A binder for this site on the STAS domain-containing protein from Amycolatopsis magusensis faces a mixed chemical problem. Charged and nonpolar side chains sit together on a helix, beside a largely hydrophobic loop. Covering the greasy surface is favorable, but any polar group that loses its water along the way needs a new partner.

The target sequence is: MDATPPLLTVASRLLGDTVRLISVCGEVDVTTGPQLDSALAQAWTPPSPCALLVDLGNTTFFGSSGLRCLLTADHEARTHGATFGVCNPSRPALRALKAAALDGVFPLYTTTSAALAHHTP

The starting binder, a nanobody, is: QVQLVESGGGVVQAGGSLRLSCAASGSTFEILRMAWYRQAPGNVRRLVAAISANYDVTNYEDSVRGRFTISRDNAENTVSLQMNSLKPEDTAIYYCNVLTWDVPRLRTSSSWGQGTQVTVSS

Structure prediction before any mutation:
């Protein structure tokens, strides 16, 4: 094992000029949280989406820093007149979301396809 | 901080209905979620129903689904719980709960009402 994989990888994809899908892979903690915040803030780069979706399916650790990133992103989405949702949460992400009662705050989908169906114009 | 005023509790016969109301006032915070919890004698406080302040997200305890309806009025910062087909096992103290978020400080907090008694007699 000659290389250490990155702790966090974040990918962004704009679907049909309407939905920004942010795919999060790895560990979201106090060290990597700023990287996730930066990616979420850039989601509003034109063309601006009507919905921001965050796919947490490949997260291996999701702590309080990740929860704050999601709350900030939800707030920012609303200032842009857009909707926000989280999809495909891994077991660690789902546990963190439920412990903080965030599964009652913004939409949480078990699959990315379900999220896209609800947020497609 | 956030002040919560509950109303609508009381005594009702089995099969009857009650409507609980909770008004939130106080400091400027972003309300994220409003909820009702209940605590029966000898038991822990448990979630009954919750509603997102900004989205169409609701959650109900299985034993109340179909009988209780949570609703909100964002203009009045009020959450209500319509309780129909009441049963003796619904007897409890009902508590309003509000989850808020302080955007500048990036912190959440949870506030509780003082509770209102609901008693369902056979």
């Amino acid at each position: 094992m000659d290389a250490t994989p990155p702790l966090l990888t974040v990918a962004s994809r704009l679907l049909g000029d309407t939905v920004r899908l942010i795919s999060v892979c790895g560990e979201v903690d106090v060290t990597t949280g700023p990287q996730l915040d930066s990616a979420l803030a850039q989601a509003w780069t034109p063309p601006s989406p009507c919905a921001l979706l965050v796919d947490l399916g490949n997260t291996t650790f999701f702590g309080s820093s990740g929860l704050r990133c999601l709350l900030t992103a939800d707030h920012e989405a609303r200032t842009h007149g857009a909707t926000f949702g989280v999809c495909n949460p891994s077991r660690p992400a789902l546990r963190a979301l439920k412990a903080a009662a965030l599964d009652g705050v913004f939409p949480l989908y078990t699959t990315t396809s379900a999220a896209l169906a609800h947020h497609t114009p | 901080q956030v002040q919560l005023v509950e109303s609508g509790g009381g005594v009702v016969q089995a099969g009857g209905s009650l409507r609980l109301s909770c008004a939130a006032s106080g400091s400027t915070f972003e309300i994220l979620r409003m909820a009702w919890y209940r605590q029966a004698p000898g038991n822990v406080r448990r979630l009954v129903a919750a509603i997102s302040a900004n989205y169409d997200v609701t959650n109900y305890e299985d034993s109340v689904r179909g009988r209780f309806t949570i609703s909100r009025d964002n203009a009045e910062n009020t959450v209500s719980l319509q309780m129909n087909s009441l049963k003796p096992e619904d007897t409890a103290i009902y508590y309003c709960n509000v989850l808020t978020w302080d955007v500048p400080r990036l912190r959440t907090s949870s506030s509780w009402g003082q509770g209102t008694q609901v008693t369902v007699s056979s």

All structures and outcomes here are computed, and none has been confirmed by experiment. Numbering runs sequentially along each chain, with no antibody scheme. Substitutions are always in the binder, whose binding loops are CDR1, CDR2 and CDR3. Each candidate is built from and compared with the baseline, the best design so far.

What does L32F+S52P+Y55H do? L32 in CDR1 and S52 in CDR2 rest on target V105, with S52 hydrogen bonding to its backbone, while Y55 in CDR2 hydrogen bonds to target D74 and lies against F106 and P107. The candidate is a far poorer predicted binder. It has no reliable pose, so the damage cannot be traced to a particular contact.

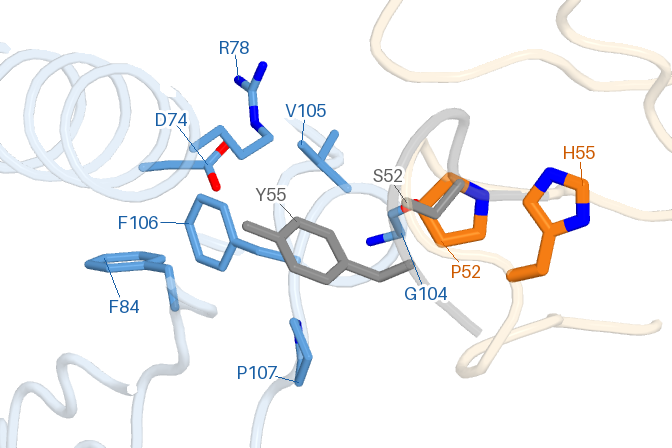
Y55H and S52P on the baseline pose near target D74, V105 and P107, with old side chains gray, new ones orange and target residues blue. Dashes in these pictures mark polar contacts in a single prediction; the text goes by what most predictions agree on, which may be fewer bonds.

How does L32Y+S52G fare, enlarging one neighbor of target V105 and stripping the side chain from the other? It too makes a much poorer predicted binder, with no dependable placement. Tyrosine may crowd the valine, or glycine may loosen CDR2.

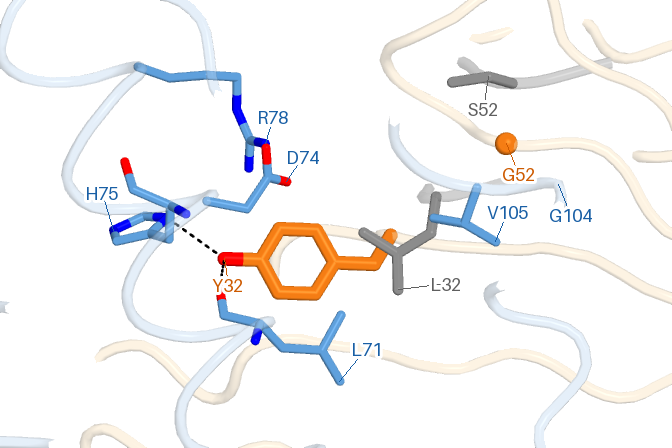
L32Y and S52G, shown with target L71, H75 and V105.

What about S52A+W101F, which removes the hydroxyl near target V105 and shrinks the CDR3 ring lying on target L71? This is a better predicted binder and becomes the baseline. A52 keeps the contact with V105 without the hydrogen bond, and F101 still covers L71. The serine's bond is evidently dispensable here, though neither substitution can be credited alone.

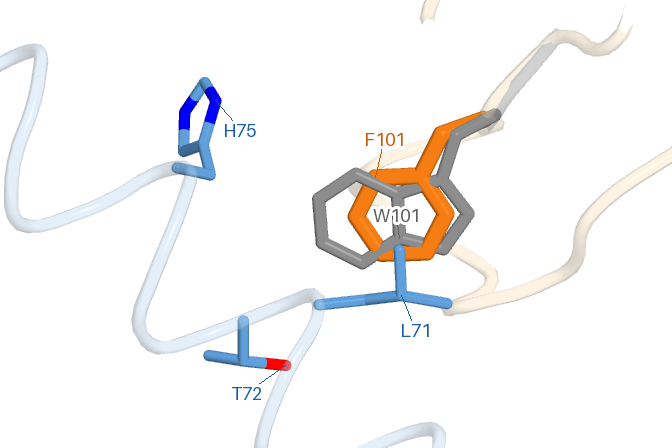
W101F beside target L71, T72 and H75.

What follows from E30R+R33L+A52Y? In CDR1, E30 forms a salt bridge with target R78 and a hydrogen bond with H75, and R33 lies along target A101, G104 and V105. A52 also meets that valine. The result is a far poorer predicted binder whose position is uncertain. Facing one arginine with another could cause repulsion, but the other changes may matter as much.

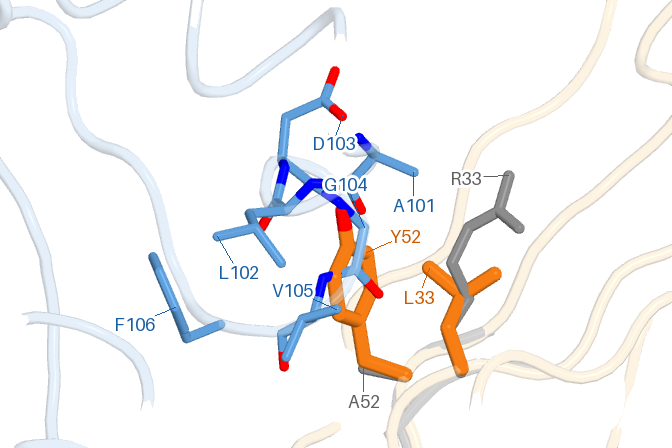
A52Y and R33L on the baseline pose, near target A101, G104 and V105.

How do the tyrosines of A52Y+N54Y suit CDR2, where A52 touches target V105 and N54 touches target R78? They give a much poorer predicted binder, lacking a trustworthy pose. A52Y is shared with the previous candidate, which suggests that space near V105 is limited.

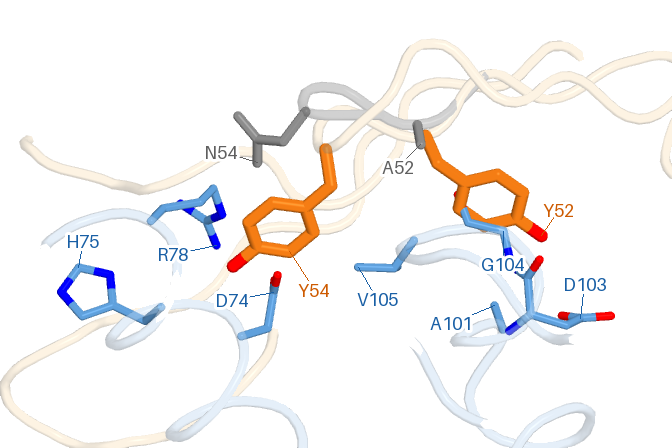
A52Y and N54Y on the baseline pose, near target R78 and V105.

What happens with A52T+N54E+V103Q, at residues that contact target V105, R78 and, from CDR3, H75 respectively? Again the candidate is a far poorer predicted binder, and no clear complex emerges. Glutamate could in principle pair with R78, but branching at 52 or a polar group at 103 may outweigh any such benefit.

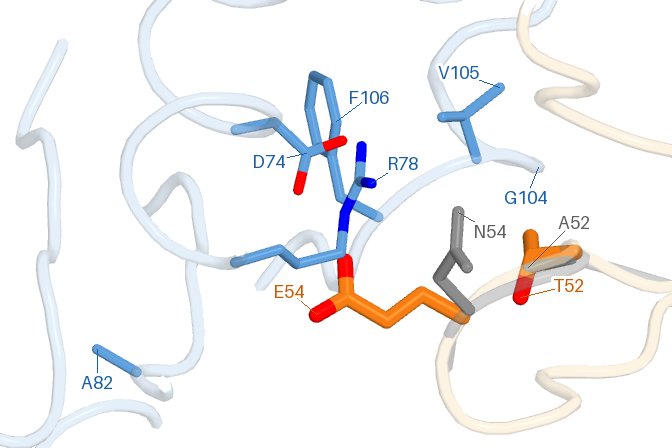
N54E and A52T on the baseline pose, near target R78 and V105.

Where does L99W+L106E lead? Both leucines are in CDR3: L99 only grazes target A100, L102 and V105, and L106 leans on target R68. A much poorer predicted binder results, without a credible pose. Tryptophan may overfill the gap, and offering R68 an opposite charge does not rescue the pair.

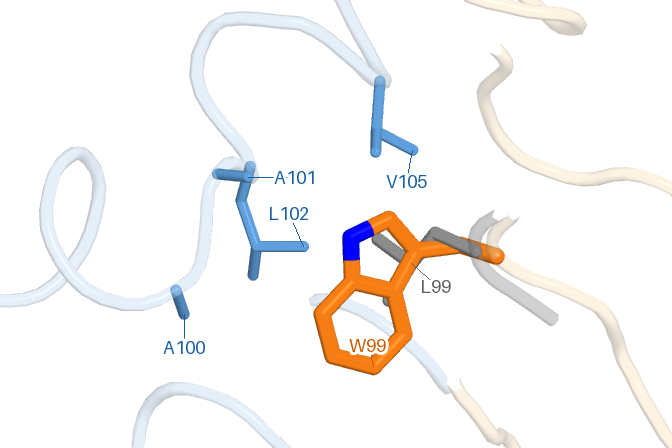
L99W on the baseline pose, near target A100, L102 and V105.

What does Y55K do alone, given that the tyrosine hydrogen bonds to target D74 and nestles against T83, F106 and P107? It yields a far poorer predicted binder that cannot be placed with confidence. Although lysine complements the charge of D74, a flexible chain probably cannot replace a broad ring tipped with a hydroxyl.

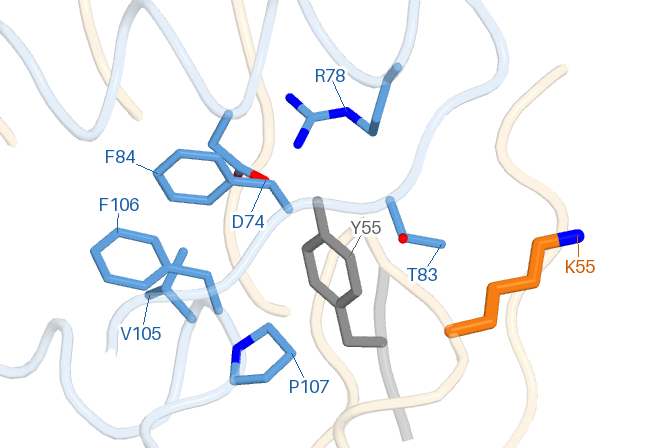
Y55K among target D74, T83, F106 and P107.

How does E30T+N54M+L106I compare? E30 bonds to target H75 and R78, N54 touches that same arginine, and L106 meets target R68. As a predicted binder it is far poorer, and its pose is unresolved. Loss of the salt bridge is a plausible cause, though it is not isolated.

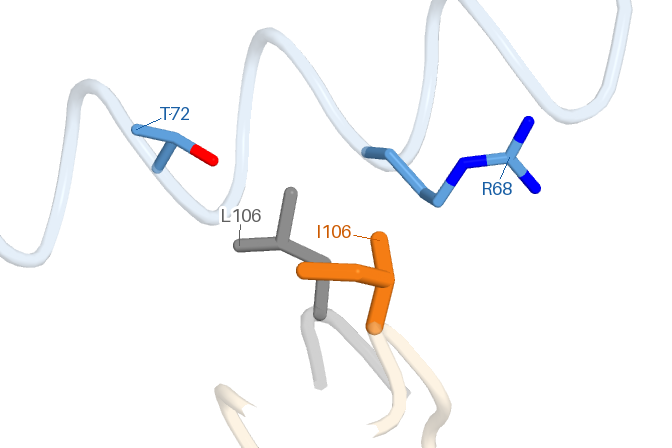
L106I on the baseline pose, near target R68 and T72.

What comes of E30Y+V57P+L99I? It replaces the acid paired with target R78, the CDR2 valine on target G104 and P107, and the leucine brushing target A100, L102 and V105. This is a much poorer predicted binder, with no reliable contacts to inspect. The lost charge, proline's backbone constraint and isoleucine's shape could each contribute.

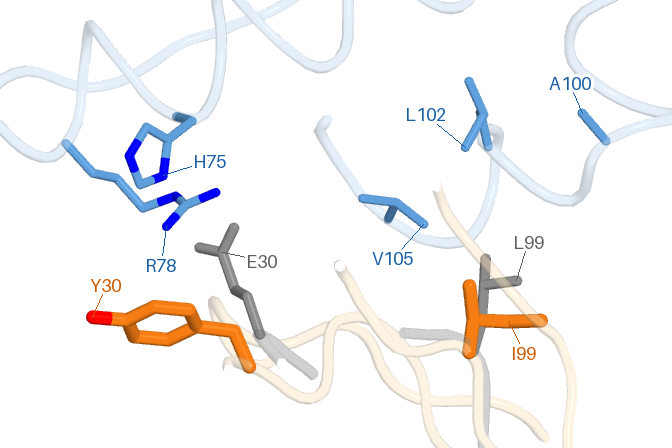
E30Y and L99I on the baseline pose, near target H75, R78 and L102.

And L99I by itself, which moves a branch on the side chain skimming target A100, L102 and V105? The candidate is a poorer predicted binder, though the drop is smaller. I99 makes only faint contact with target A100 and A101, and binder R33 loses its packing against target A101 and V105. Branching close to the backbone seems to fit badly and disturb a neighbor.

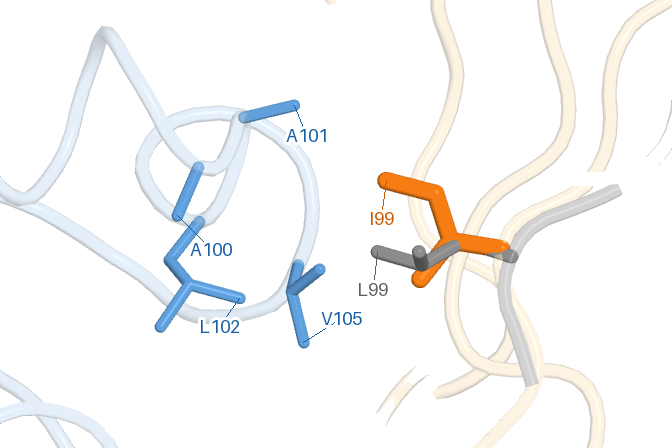
L99I beside target A100, A101, L102 and V105.

What does N54Y do on its own, where asparagine rests against target R78? It produces a better predicted binder and is carried into the baseline. Y54 also lies on R78, and an aromatic face likely offers arginine a broader surface, perhaps with cation–π attraction. This points to A52Y as the likelier problem in A52Y+N54Y.

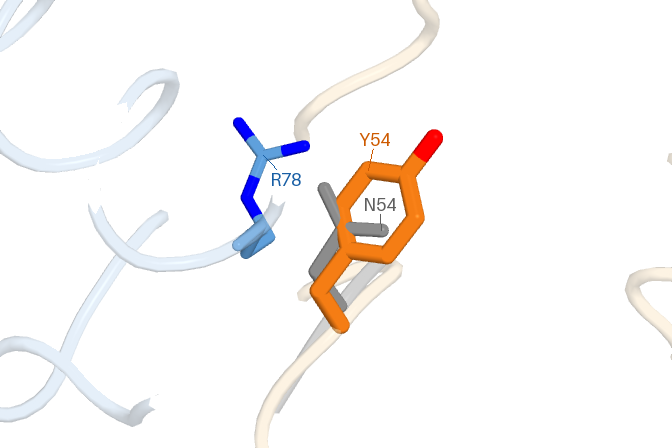
N54Y beside target R78.

What is the effect of R33S+Y55F+F101I? R33 spans target A101, G104 and V105, Y55 hydrogen bonds to target D74, and F101 covers target L71. The combination is a far poorer predicted binder with no settled pose. Each change removes something, whether reach, a hydroxyl or a ring, so the hydroxyl's own worth stays unknown.

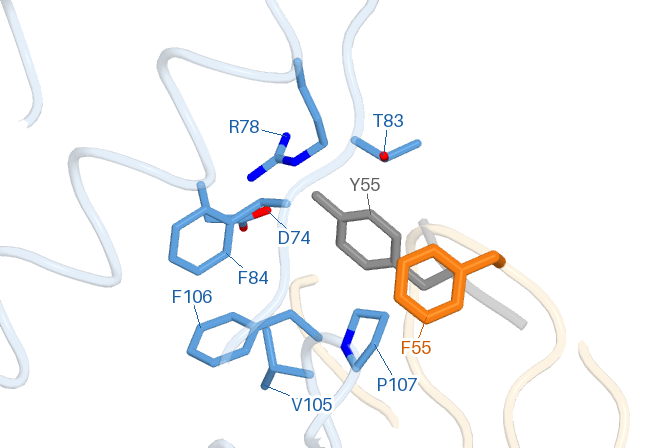
Y55F on the baseline pose, near target D74, F84 and P107.

How does D56P+L99M+L106A turn out? D56 in CDR2 has no lasting target contact, L99 lightly brushes target A100, A101, L102 and V105, and L106 sits against target R68. A better predicted binder emerges, and all three substitutions join the baseline. M99 now packs against target A101, L102 and V105, A106 still meets R68, and P56 has no steady partner. The backbone of binder A52 also gains a hydrogen bond to that of target G104. Unbranched methionine may fit where leucine could not, and proline may steady CDR2, but their contributions cannot be separated.

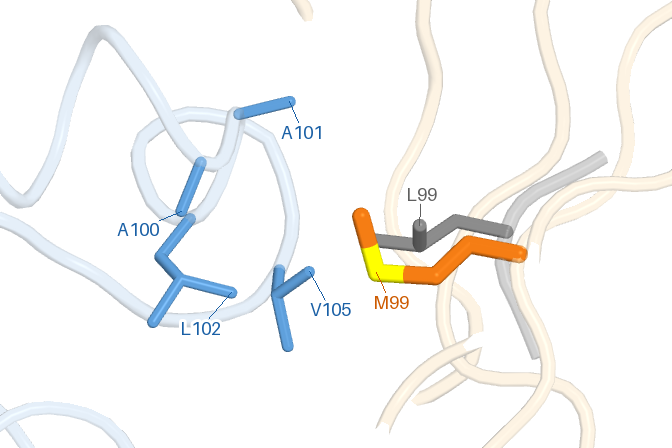
L99M beside target A101, L102 and V105.

What about E30D+I51N+Y55W? E30 pairs with target H75 and R78, and I51 in CDR2 just reaches target G104. Y55, still against target T83, F106 and P107, now hydrogen bonds to the backbone of target F84 as well as to D74. The candidate is a much poorer predicted binder of uncertain placement. Keeping a charge or a ring may not suffice when length and shape change, though I51N could also be responsible.

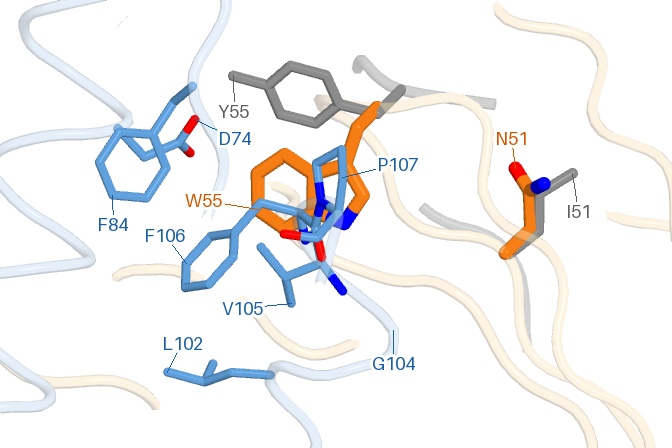
Y55W and I51N on the baseline pose, near target D74, F84 and G104.

Where does A52Q+Y54S take the design, with A52 tucked against target G104 and V105 and Y54 on target R78? It leads to a far poorer predicted binder and no convincing complex. Glutamine may crowd the close backbone approach, while serine gives up the aromatic surface.

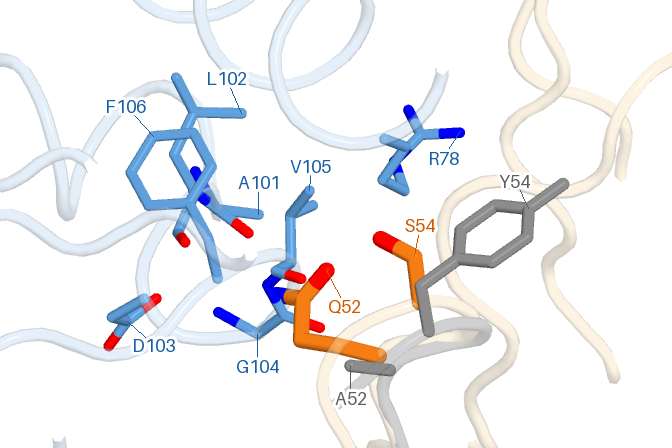
A52Q and Y54S on the baseline pose, near target R78, G104 and V105.

What happens when Y55D puts an acid in place of the ring lodged among target D74, F84, F106 and P107? The predicted binder is far poorer, with no dependable pose. Aspartate may repel D74, but since lysine also fares badly, losing tyrosine's packing and hydrogen bonding is the simpler explanation.

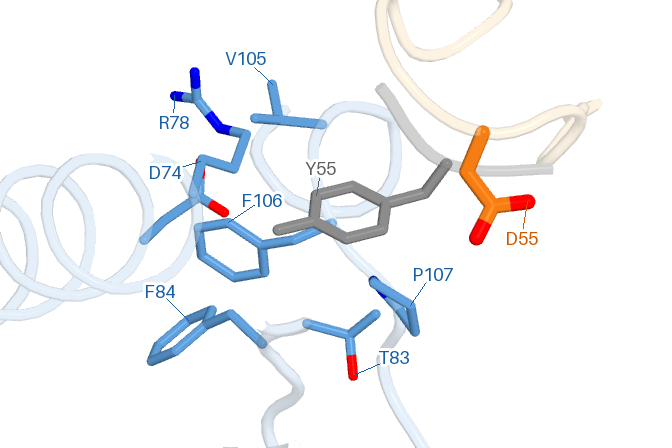
Y55D on the baseline pose, near target D74, F106 and P107.

How does E30L+M99I+T108K perform? E30 bonds to target H75 and R78, M99 fits against target A101, L102 and V105, and T108 in CDR3 touches target L71. This makes a much poorer predicted binder, whose contacts cannot be trusted. Leucine cannot form the salt bridge, isoleucine has already been unfavorable at 99, and lysine may bring charge onto a nonpolar patch.

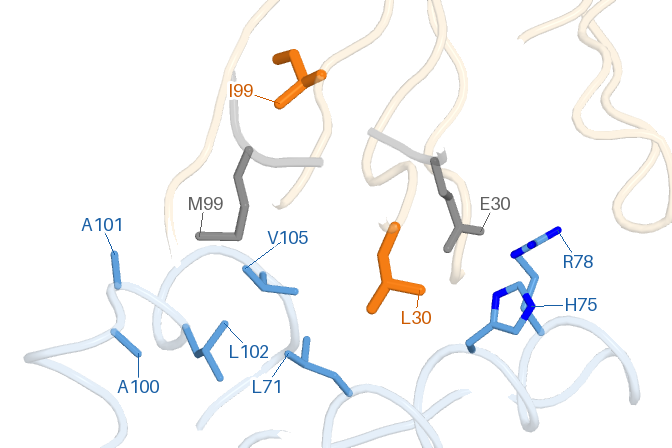
E30L and M99I, shown with target H75, R78, L102 and V105.

The best design overall carries S52A+N54Y+D56P+L99M+W101F+L106A. It is a far better predicted binder than the start, with a confidently modelled interface.

Its sequence is: QVQLVESGGGVVQAGGSLRLSCAASGSTFEILRMAWYRQAPGNVRRLVAAIAAYYPVTNYEDSVRGRFTISRDNAENTVSLQMNSLKPEDTAIYYCNVMTFDVPRARTSSSWGQGTQVTVSS

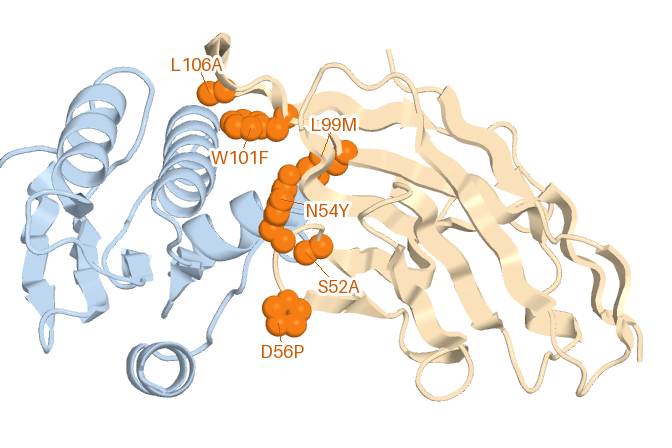
The whole final complex, with the target pale blue, the binder pale orange and side chains that differ from the start as orange spheres.

The predictions favor a close fit around the target loop bearing V105. On the binder, that means a small alanine at 52, whose backbone can reach target G104, a flexible methionine at 99, and L32, R33 and V57 covering the rest of the loop. Tyrosine is favored at 55, where it combines packing on target F106 and P107 with hydrogen bonds to D74 and the F84 backbone.

Along the target helix, the predictions favor glutamate at binder position 30 and tyrosine at 54 around target R78. Binder F101 and T108 cover target L71, while the compact V103 and A106 meet target H75 and R68 respectively.

The clearest things to avoid, each tested alone, are lysine or aspartate at 55 and isoleucine at 99. Bulk at 52 and replacement of E30 also look unfavorable, though that evidence comes only from combined substitutions. In these predictions, an opposite charge near a target residue is no substitute for a side chain of suitable shape.